Biochemist: Which surface of the target does the binder cover? The target is an anti-sigma regulatory factor from Cyanophyceae: MTQSHRLQVNTNLEELAQILDWFNSHYQEKLTRSVLIKSQTILAEAFTNAVRHAHRDKRTETPIEIVVYLHPDQIELQVWDFGPEFDWEQQLKQVQEADPVNAEASGGRGIYLIARLADRFRYYRTPDERNCLQMINDFRTEPVSGQESGIRSQPSQSVSRQEPGVRSQH

The starting nanobody, numbered sequentially along its chain, is: QVQLQESGGGLVQAGGSLRLSCAASGNTFSIGAMGWYRQAPGKEREFVAGIGGGGTTYADSVKGRFTISRDNAKNTVYLQMNSLKPEDTAVYYCAAFHATEFKNYWGQGTQVTVSS

In silico complex, binder last:
């Protein structure tokens, strides 16, 4: 059975503590330590990107919405912002090809970390003029060598990861 | 699979009002956001109004004149258009984001014509 919870916060980095407290109150006892830590980390990075980059020209009252779905075999986190449409695929390629130190200035460290820690992610422009970043972590025991094979769905939206047969560079 | 059907378009004199409806059918449980767009002849499609978890959003050209609302029980979104201008003449399209399929769906559009 799928459970869900929603939280709406202002565009203010001080909200991060409330977000993590909210997340932990609902999910801390339902996740393994590994999935919990990865999910907390990508949630924090996604929220911080929404505040610092997507909403850099927005008023503090501009909402950021966090939606979490707890599915039977995975946790799905969504962070919704009102920022301009962003080419996540292009930015991710630039970060993956660059020295991580050199990629930090525009929020590339957060994007890099999300791409490394989420089992899958997708980014989509929604018809209410928002962006939705979806991040998914599987509940299966994660072998020391085992991320999923890099297989990701091929959505019809502007950002997608091709699905190689193994974890490989594109 | 989601189908969107717009209705309520037509011909109206400037200063008048119309109410558009967009009924969603099919797998509607996870629709996370909906919006209205319009396309005038020879122009690009442009955003009009949207509704989702973050509230409502309007294009500057329609603020104060148009109101978007949603009836979740009917899976229907509405666009109340008041104080219509000839510049509002366009085909109006409904769009919906399906959160679990992670894709947008579009309706076929309904014509709104505002005569001076």
């Amino acid at each position: 059975m799928t459970q869900s919870h929603r939280l709406q916060v202002n565009t203010n980095l001080e909200e991060l503590a409330q977000i993590l407290d909210w997340f932990n109150s609902h999910y801390q006892e339902k996740l393994t330590r590994s999935v919990l830590i990865k999910s907390q980390t990508i949630l924090a990075e996604a929220f911080t990107n929404a505040v610092r980059h997507a909403h850099r020209d927005k008023r503090t009252e501009t909402p950021i919405e966090i939606v979490v779905y707890l599915h039977p075999d995975q946790i799905e986190l969504q962070v919704w912002d009102f920022g301009p449409e962003f080419d996540w695929e292009q930015q991710l390629k630039q970060v993956q090809e660059a020295d991580p130190v050199n990629a930090e200035a525009s929020g590339g460290r957060g994007i890099y970390l999300i791409a490394r820690l989420a089992d899958r992610f997708r980014y989509y422009r929604t018809p209410d003029e928002r962006n939705c970043l979806q991040m998914i972590n599987d509940f299966r025991t994660e072998p020391v060598s085992g991320q999923e094979s890099g297989i990701r769905s091929q959505p019809s939206q502007s950002v997608s990861r091709q699905e190689p047969g193994v974890r490989s560079q594109h | 699979q989601v189908q969107l059907q717009e209705s309520g378009g037509g011909l109206v004199q400037a200063g008048g009002s119309l109410r558009l409806s967009c009924a969603a059918s099919g797998n509607t449980f996870s629709i996370g956001a909906m919006g209205w767009y319009r396309q005038a002849p020879g122009k690009e499609r442009e955003f009009v109004a949207g509704i989702g978890g973050g509230g409502t959003t309007y294009a500057d050209s329609v603020k104060g004149r148009f109101t978007i609302s949603r009836d979740n029980a009917k899976n229907t979104v509405y666009l109340q258009m008041n104080s219509l201008k000839p510049e509002d003449t366009a085909v109006y399209y409904c769009a919906a984001f399906h959160a679990t399929e992670f894709k947008n769906y579009w309706g076929q559009g309904t014509q709104v014509t505002v005569s001076s």

Structural biologist: It covers several strands and the turn carrying the target's P127 and D128. The binder's A33, Y37, F47 and A95 surround that turn, while F97, F102 and N104 in CDR3 lie against the target's Y124. All structures and binding effects here are computed, not measured.

Biochemist: Each step edits the best design so far, the parent. What is expected of M34K/F97Q/K103F?

Structural biologist: Binding is likely much impaired, with no reliable pose. M34 in CDR1 and K103 in CDR3 only graze the target, but F97 rests against its W80, Y124, T126 and P127. Losing that ring could hurt, as could a charge at the normally buried position 34; the effects cannot be separated.

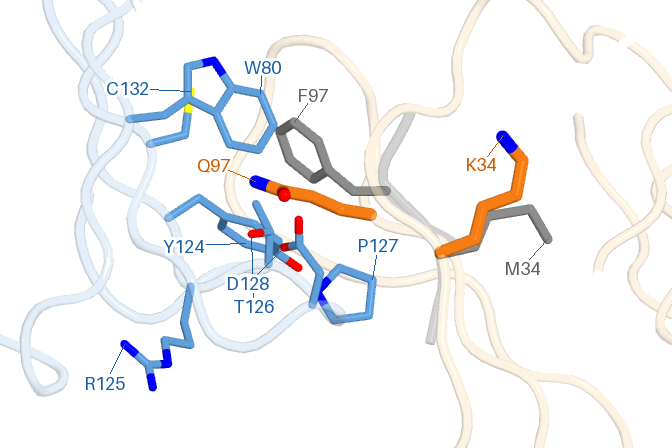
F97Q and M34K overlaid on the parent's pose near the target's W80, Y124 and P127, with old side chains gray, new ones orange and target residues blue. Here and below, any dashes link polar atoms that lie close in one sampled model; the description keeps to bonds found in a majority of the models.

Biochemist: How does A33P affect the favourability of binding?

Structural biologist: It goes up in the prediction, making this the parent. Alanine touched the target's P127 and D128; proline reaches W80, T126 and D128, and the binder's N104 gains contact with P127. The compact ring probably fills space while stiffening CDR1.

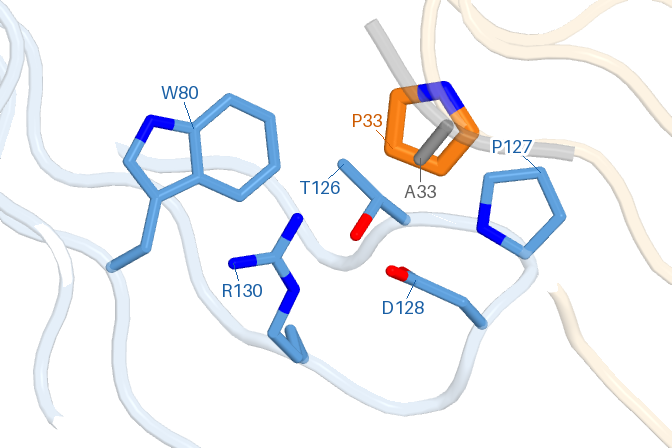
A33P beside the target's W80, T126 and D128.

Biochemist: Would G53L/G54Y be worth keeping?

Structural biologist: No, predicted binding declines sharply. These CDR2 glycines skimmed the target around Q8, E65 and R130. Leucine now meets its R6, and tyrosine its F82 and R130. Added contacts don't explain a loss, though the pair may be too bulky for this largely polar patch.

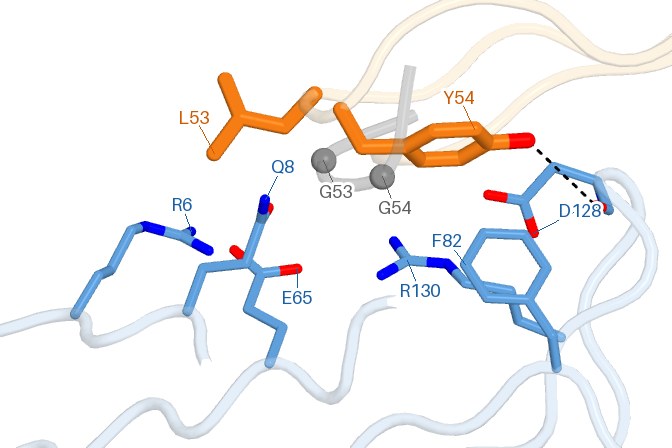
G53L and G54Y near the target's R6, F82 and R130.

Biochemist: What is the outlook for G53S/G54V?

Structural biologist: Likely improved, and it becomes the parent. Where the glycines offered little, serine hydrogen-bonds to the target's E65 and R130, and valine nestles against Q8, P63, E65, F82 and R130. A hydroxyl can both donate and accept, which suits these opposite charges, though the edits share the credit.

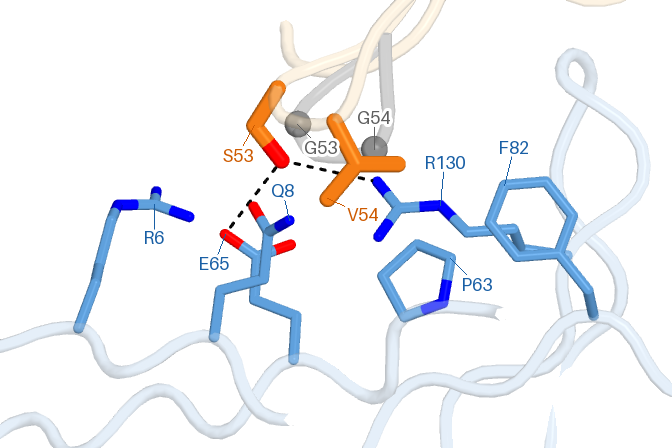
G53S and G54V among the target's P63, E65, F82 and R130.

Biochemist: Does P33A/V54G/K103R make binding more or less favourable?

Structural biologist: Far less, by prediction. Position 33 loses the target's W80 and T126, position 54 gives up its packing, and the binder's Y37 loses its hydrogen bond to the P127 backbone. Arginine at 103, like lysine, only brushes Y124.

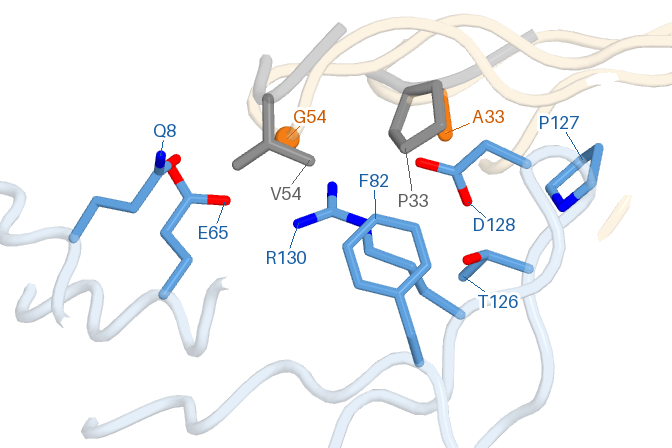
P33A and V54G with the target's F82, T126, D128 and R130.

Biochemist: Is K103R alone worth adopting?

Structural biologist: Not especially; predicted binding barely changes, and the parent stays. Either positive side chain sits at the fringe of the target's Y124. This suggests the previous loss came from one or both reversions.

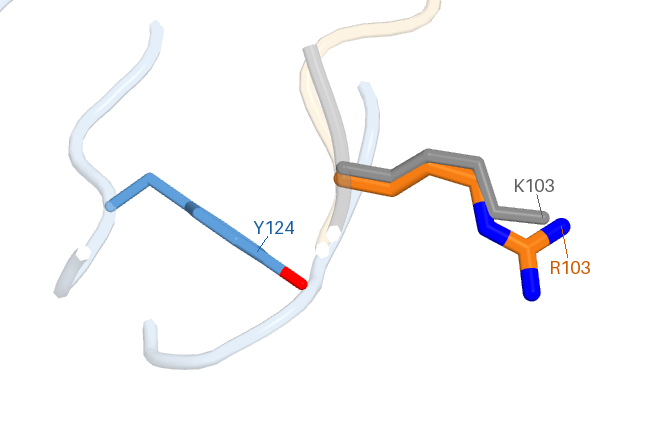
K103R near the target's Y124.

Biochemist: How should G50R/G52R compare with the parent?

Structural biologist: Likely far weaker, without a dependable pose. Both CDR2 glycines lie near the target's D128. Arginine might seem a natural partner for that acid, but there is probably too little room for this pair.

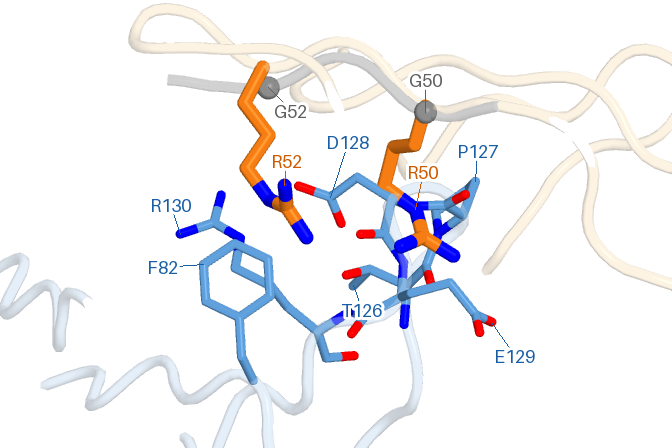
G50R and G52R overlaid on the parent's pose by the target's D128, E129 and R130.

Biochemist: What does P33L do to the energetics?

Structural biologist: Computed favourability drops steeply, and no convincing pose emerges. Proline fitted against the target's W80, T126 and D128. Leucine is also nonpolar but projects farther, so it may overfill the space.

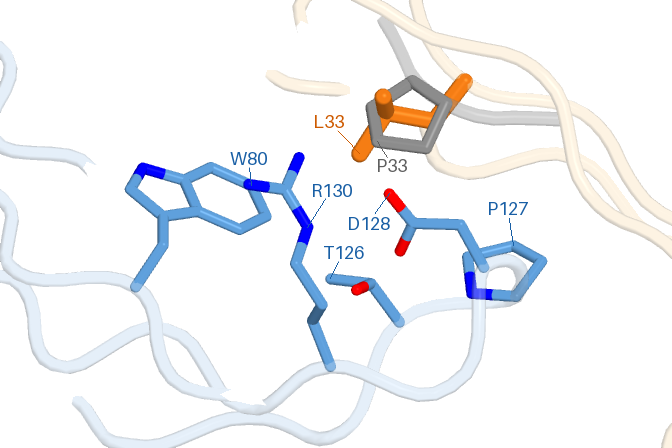
P33L by the target's W80, T126 and D128.

Biochemist: Would you keep I51L?

Structural biologist: There is little reason to, as modelled binding is about the same. Both isomers at this CDR2 position make only glancing contact with the target's D128, so their branching probably matters little.

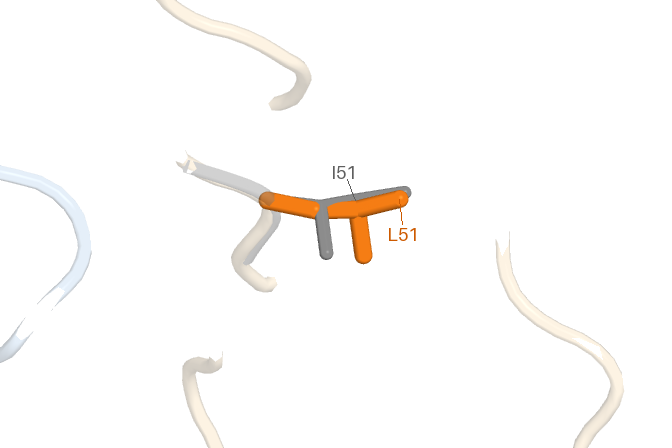
I51L, with no target residue close enough to draw.

Biochemist: What do you expect from P33H?

Structural biologist: Likely much poorer binding. Histidine keeps the target's W80 and D128, trades T126 for R130, and hydrogen-bonds to D128. However, the binder's Y37 loses its bond to E129, and S53 its bond to R130. The larger ring seems to unsettle the surrounding interface.

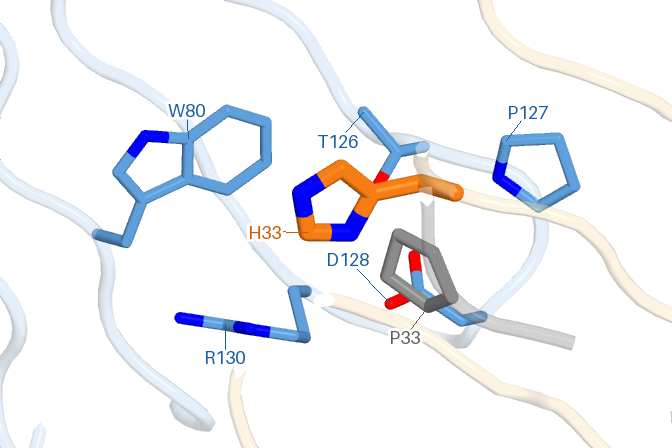
P33H with the target's W80, D128 and R130.

Biochemist: Which way does P33G move favourability?

Structural biologist: Down, in the model. Proline's packing against the target's W80, T126 and D128 gives way to faint contact with P127 and D128. Glycine presumably leaves a gap and loosens the loop.

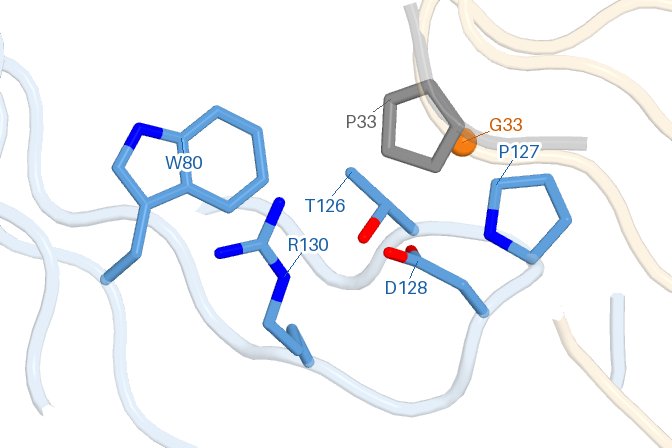
P33G near the target's W80, P127 and D128.

Biochemist: Is there a case for adopting P33R/A96L/N104S?

Structural biologist: No, predicted binding falls heavily and the pose is uncertain. In the parent, A96 in CDR3 hardly reaches the target's P127, while N104 touches Y124 and P127 and hydrogen-bonds to Y124 and the R125 backbone. Serine may be too short to do the same, and arginine too big for position 33, but no edit is isolated.

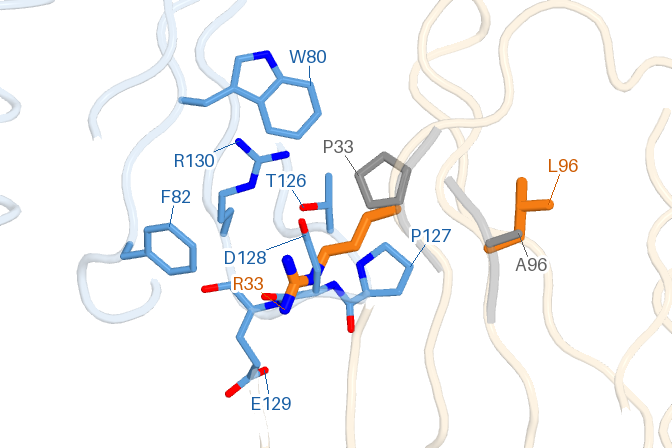
P33R and A96L overlaid on the parent's pose around the target's W80, P127 and D128.

Biochemist: What is the forecast for A95M/A96V?

Structural biologist: Likely impaired. At the base of CDR3, position 95 still presses on the target's P127 and position 96 still grazes it. But the binder's Y37 loses its packing and backbone hydrogen bond with P127, suggesting that the added bulk nudges the turn away.

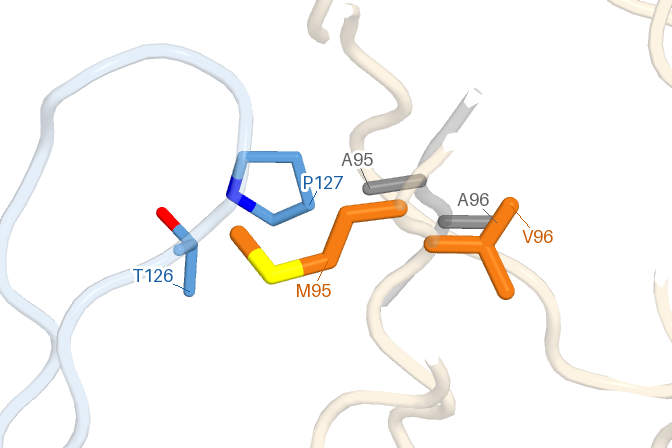
A95M and A96V next to the target's T126 and P127.

Biochemist: How does favourability respond to S53N/T57A?

Structural biologist: It is predicted to go down. Asparagine retains serine's hydrogen bond to the target's E65 but not to R130. In CDR2, T57 skimmed F82 and D128, whereas alanine contacts E129. The binder's Y37 also loses its bonds to P127 and E129, so the pair apparently disturbs the polar network.

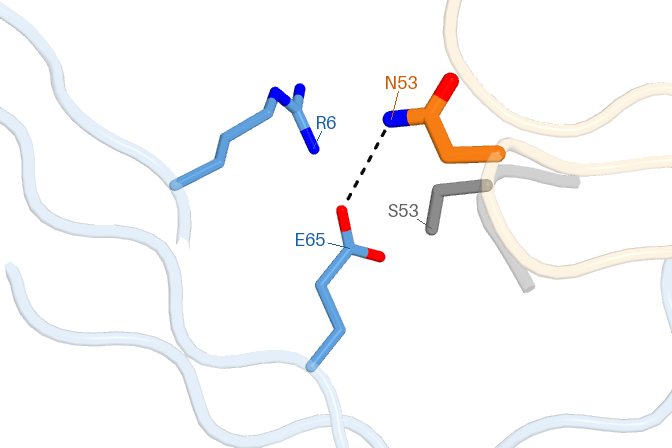
S53N near the target's R6 and E65, with the old binder overlaid on the new pose.

Biochemist: Would A99L/T100R/K103R be worth taking on?

Structural biologist: Yes, predicted binding improves, and this becomes the parent. In CDR3, A99 had no consistent partner, whereas leucine lies against the target's W80. T100 only brushed R122, whereas arginine forms a salt bridge with E76. Position 103 remains marginal at Y124, and K103R was neutral alone, so the gain probably comes from the nonpolar contact, the charge pair or both.

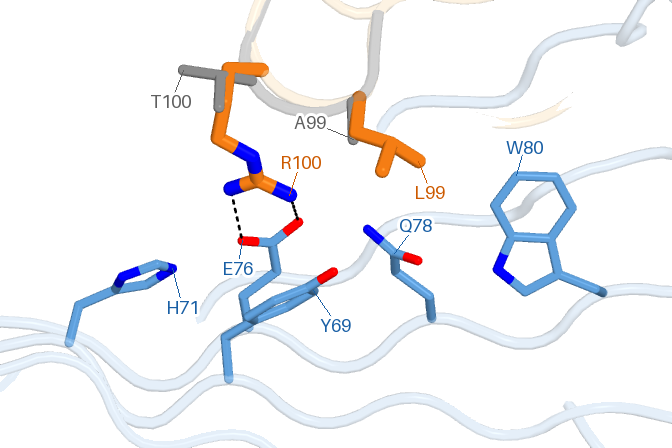
A99L and T100R with the target's E76, Q78 and W80.

Biochemist: Where is N104F expected to leave binding?

Structural biologist: Likely far below the parent, with no trustworthy pose, so asparagine stays. It touches the target's Y124 and P127 and hydrogen-bonds to the R125 backbone. Phenylalanine's side chain cannot make that bond and may crowd the strand.

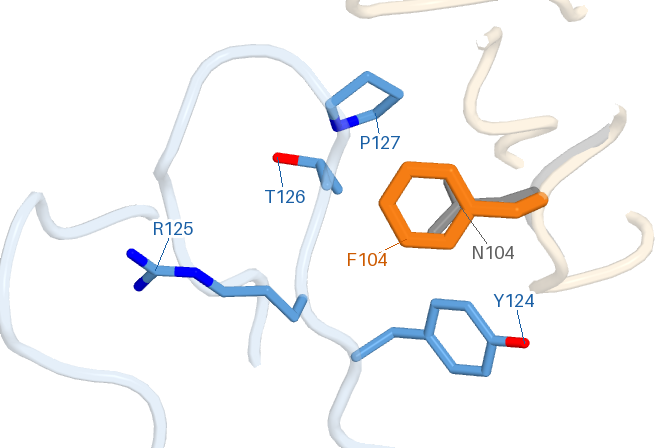
N104F overlaid on the parent's pose beside the target's Y124, R125 and P127.

Biochemist: Which design comes out best overall?

Structural biologist: The one carrying A33P/G53S/G54V/A99L/T100R/K103R. It is predicted to bind far better than the start, with a well-defined interface in which S53 also hydrogen-bonds to the target's R6. Its sequence is: QVQLQESGGGLVQAGGSLRLSCAASGNTFSIGPMGWYRQAPGKEREFVAGIGSVGTTYADSVKGRFTISRDNAKNTVYLQMNSLKPEDTAVYYCAAFHLREFRNYWGQGTQVTVSS

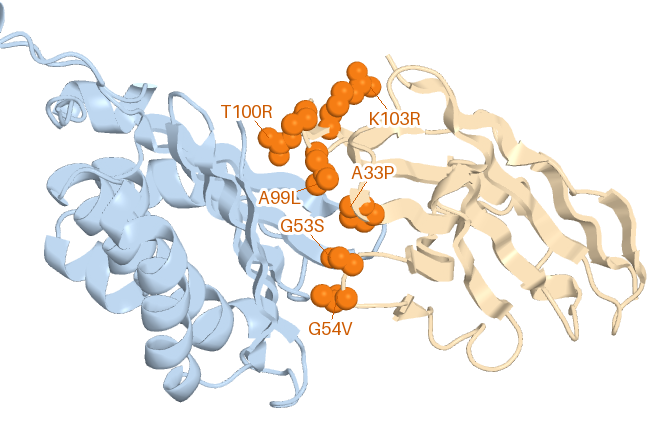
The final complex, with the target pale blue, the binder pale orange and side chains differing from the start as orange spheres.

Biochemist: So what does this target want from a binder?

Structural biologist: The predictions favor a close fit around its P127–E129 turn: proline at binder position 33, small residues at 50, 52, 95 and 96, and the framework's Y37 and F47 undisturbed. Its E65, F82 and R130 patch suits a small hydroxyl at 53 paired with a compact nonpolar group at 54. In CDR3, the best design keeps aromatic F97 and F102 against the target's Y124 and polar N104 at the R125 backbone, with leucine at 99 for W80 and a positive charge at 100 for E76. Conservative swaps at 51 and 103 matter little. The predictions argue against bulk around the turn, large residues at 53 and 54 together, glycine at 33, and new contacts that cost Y37 its hydrogen bonds.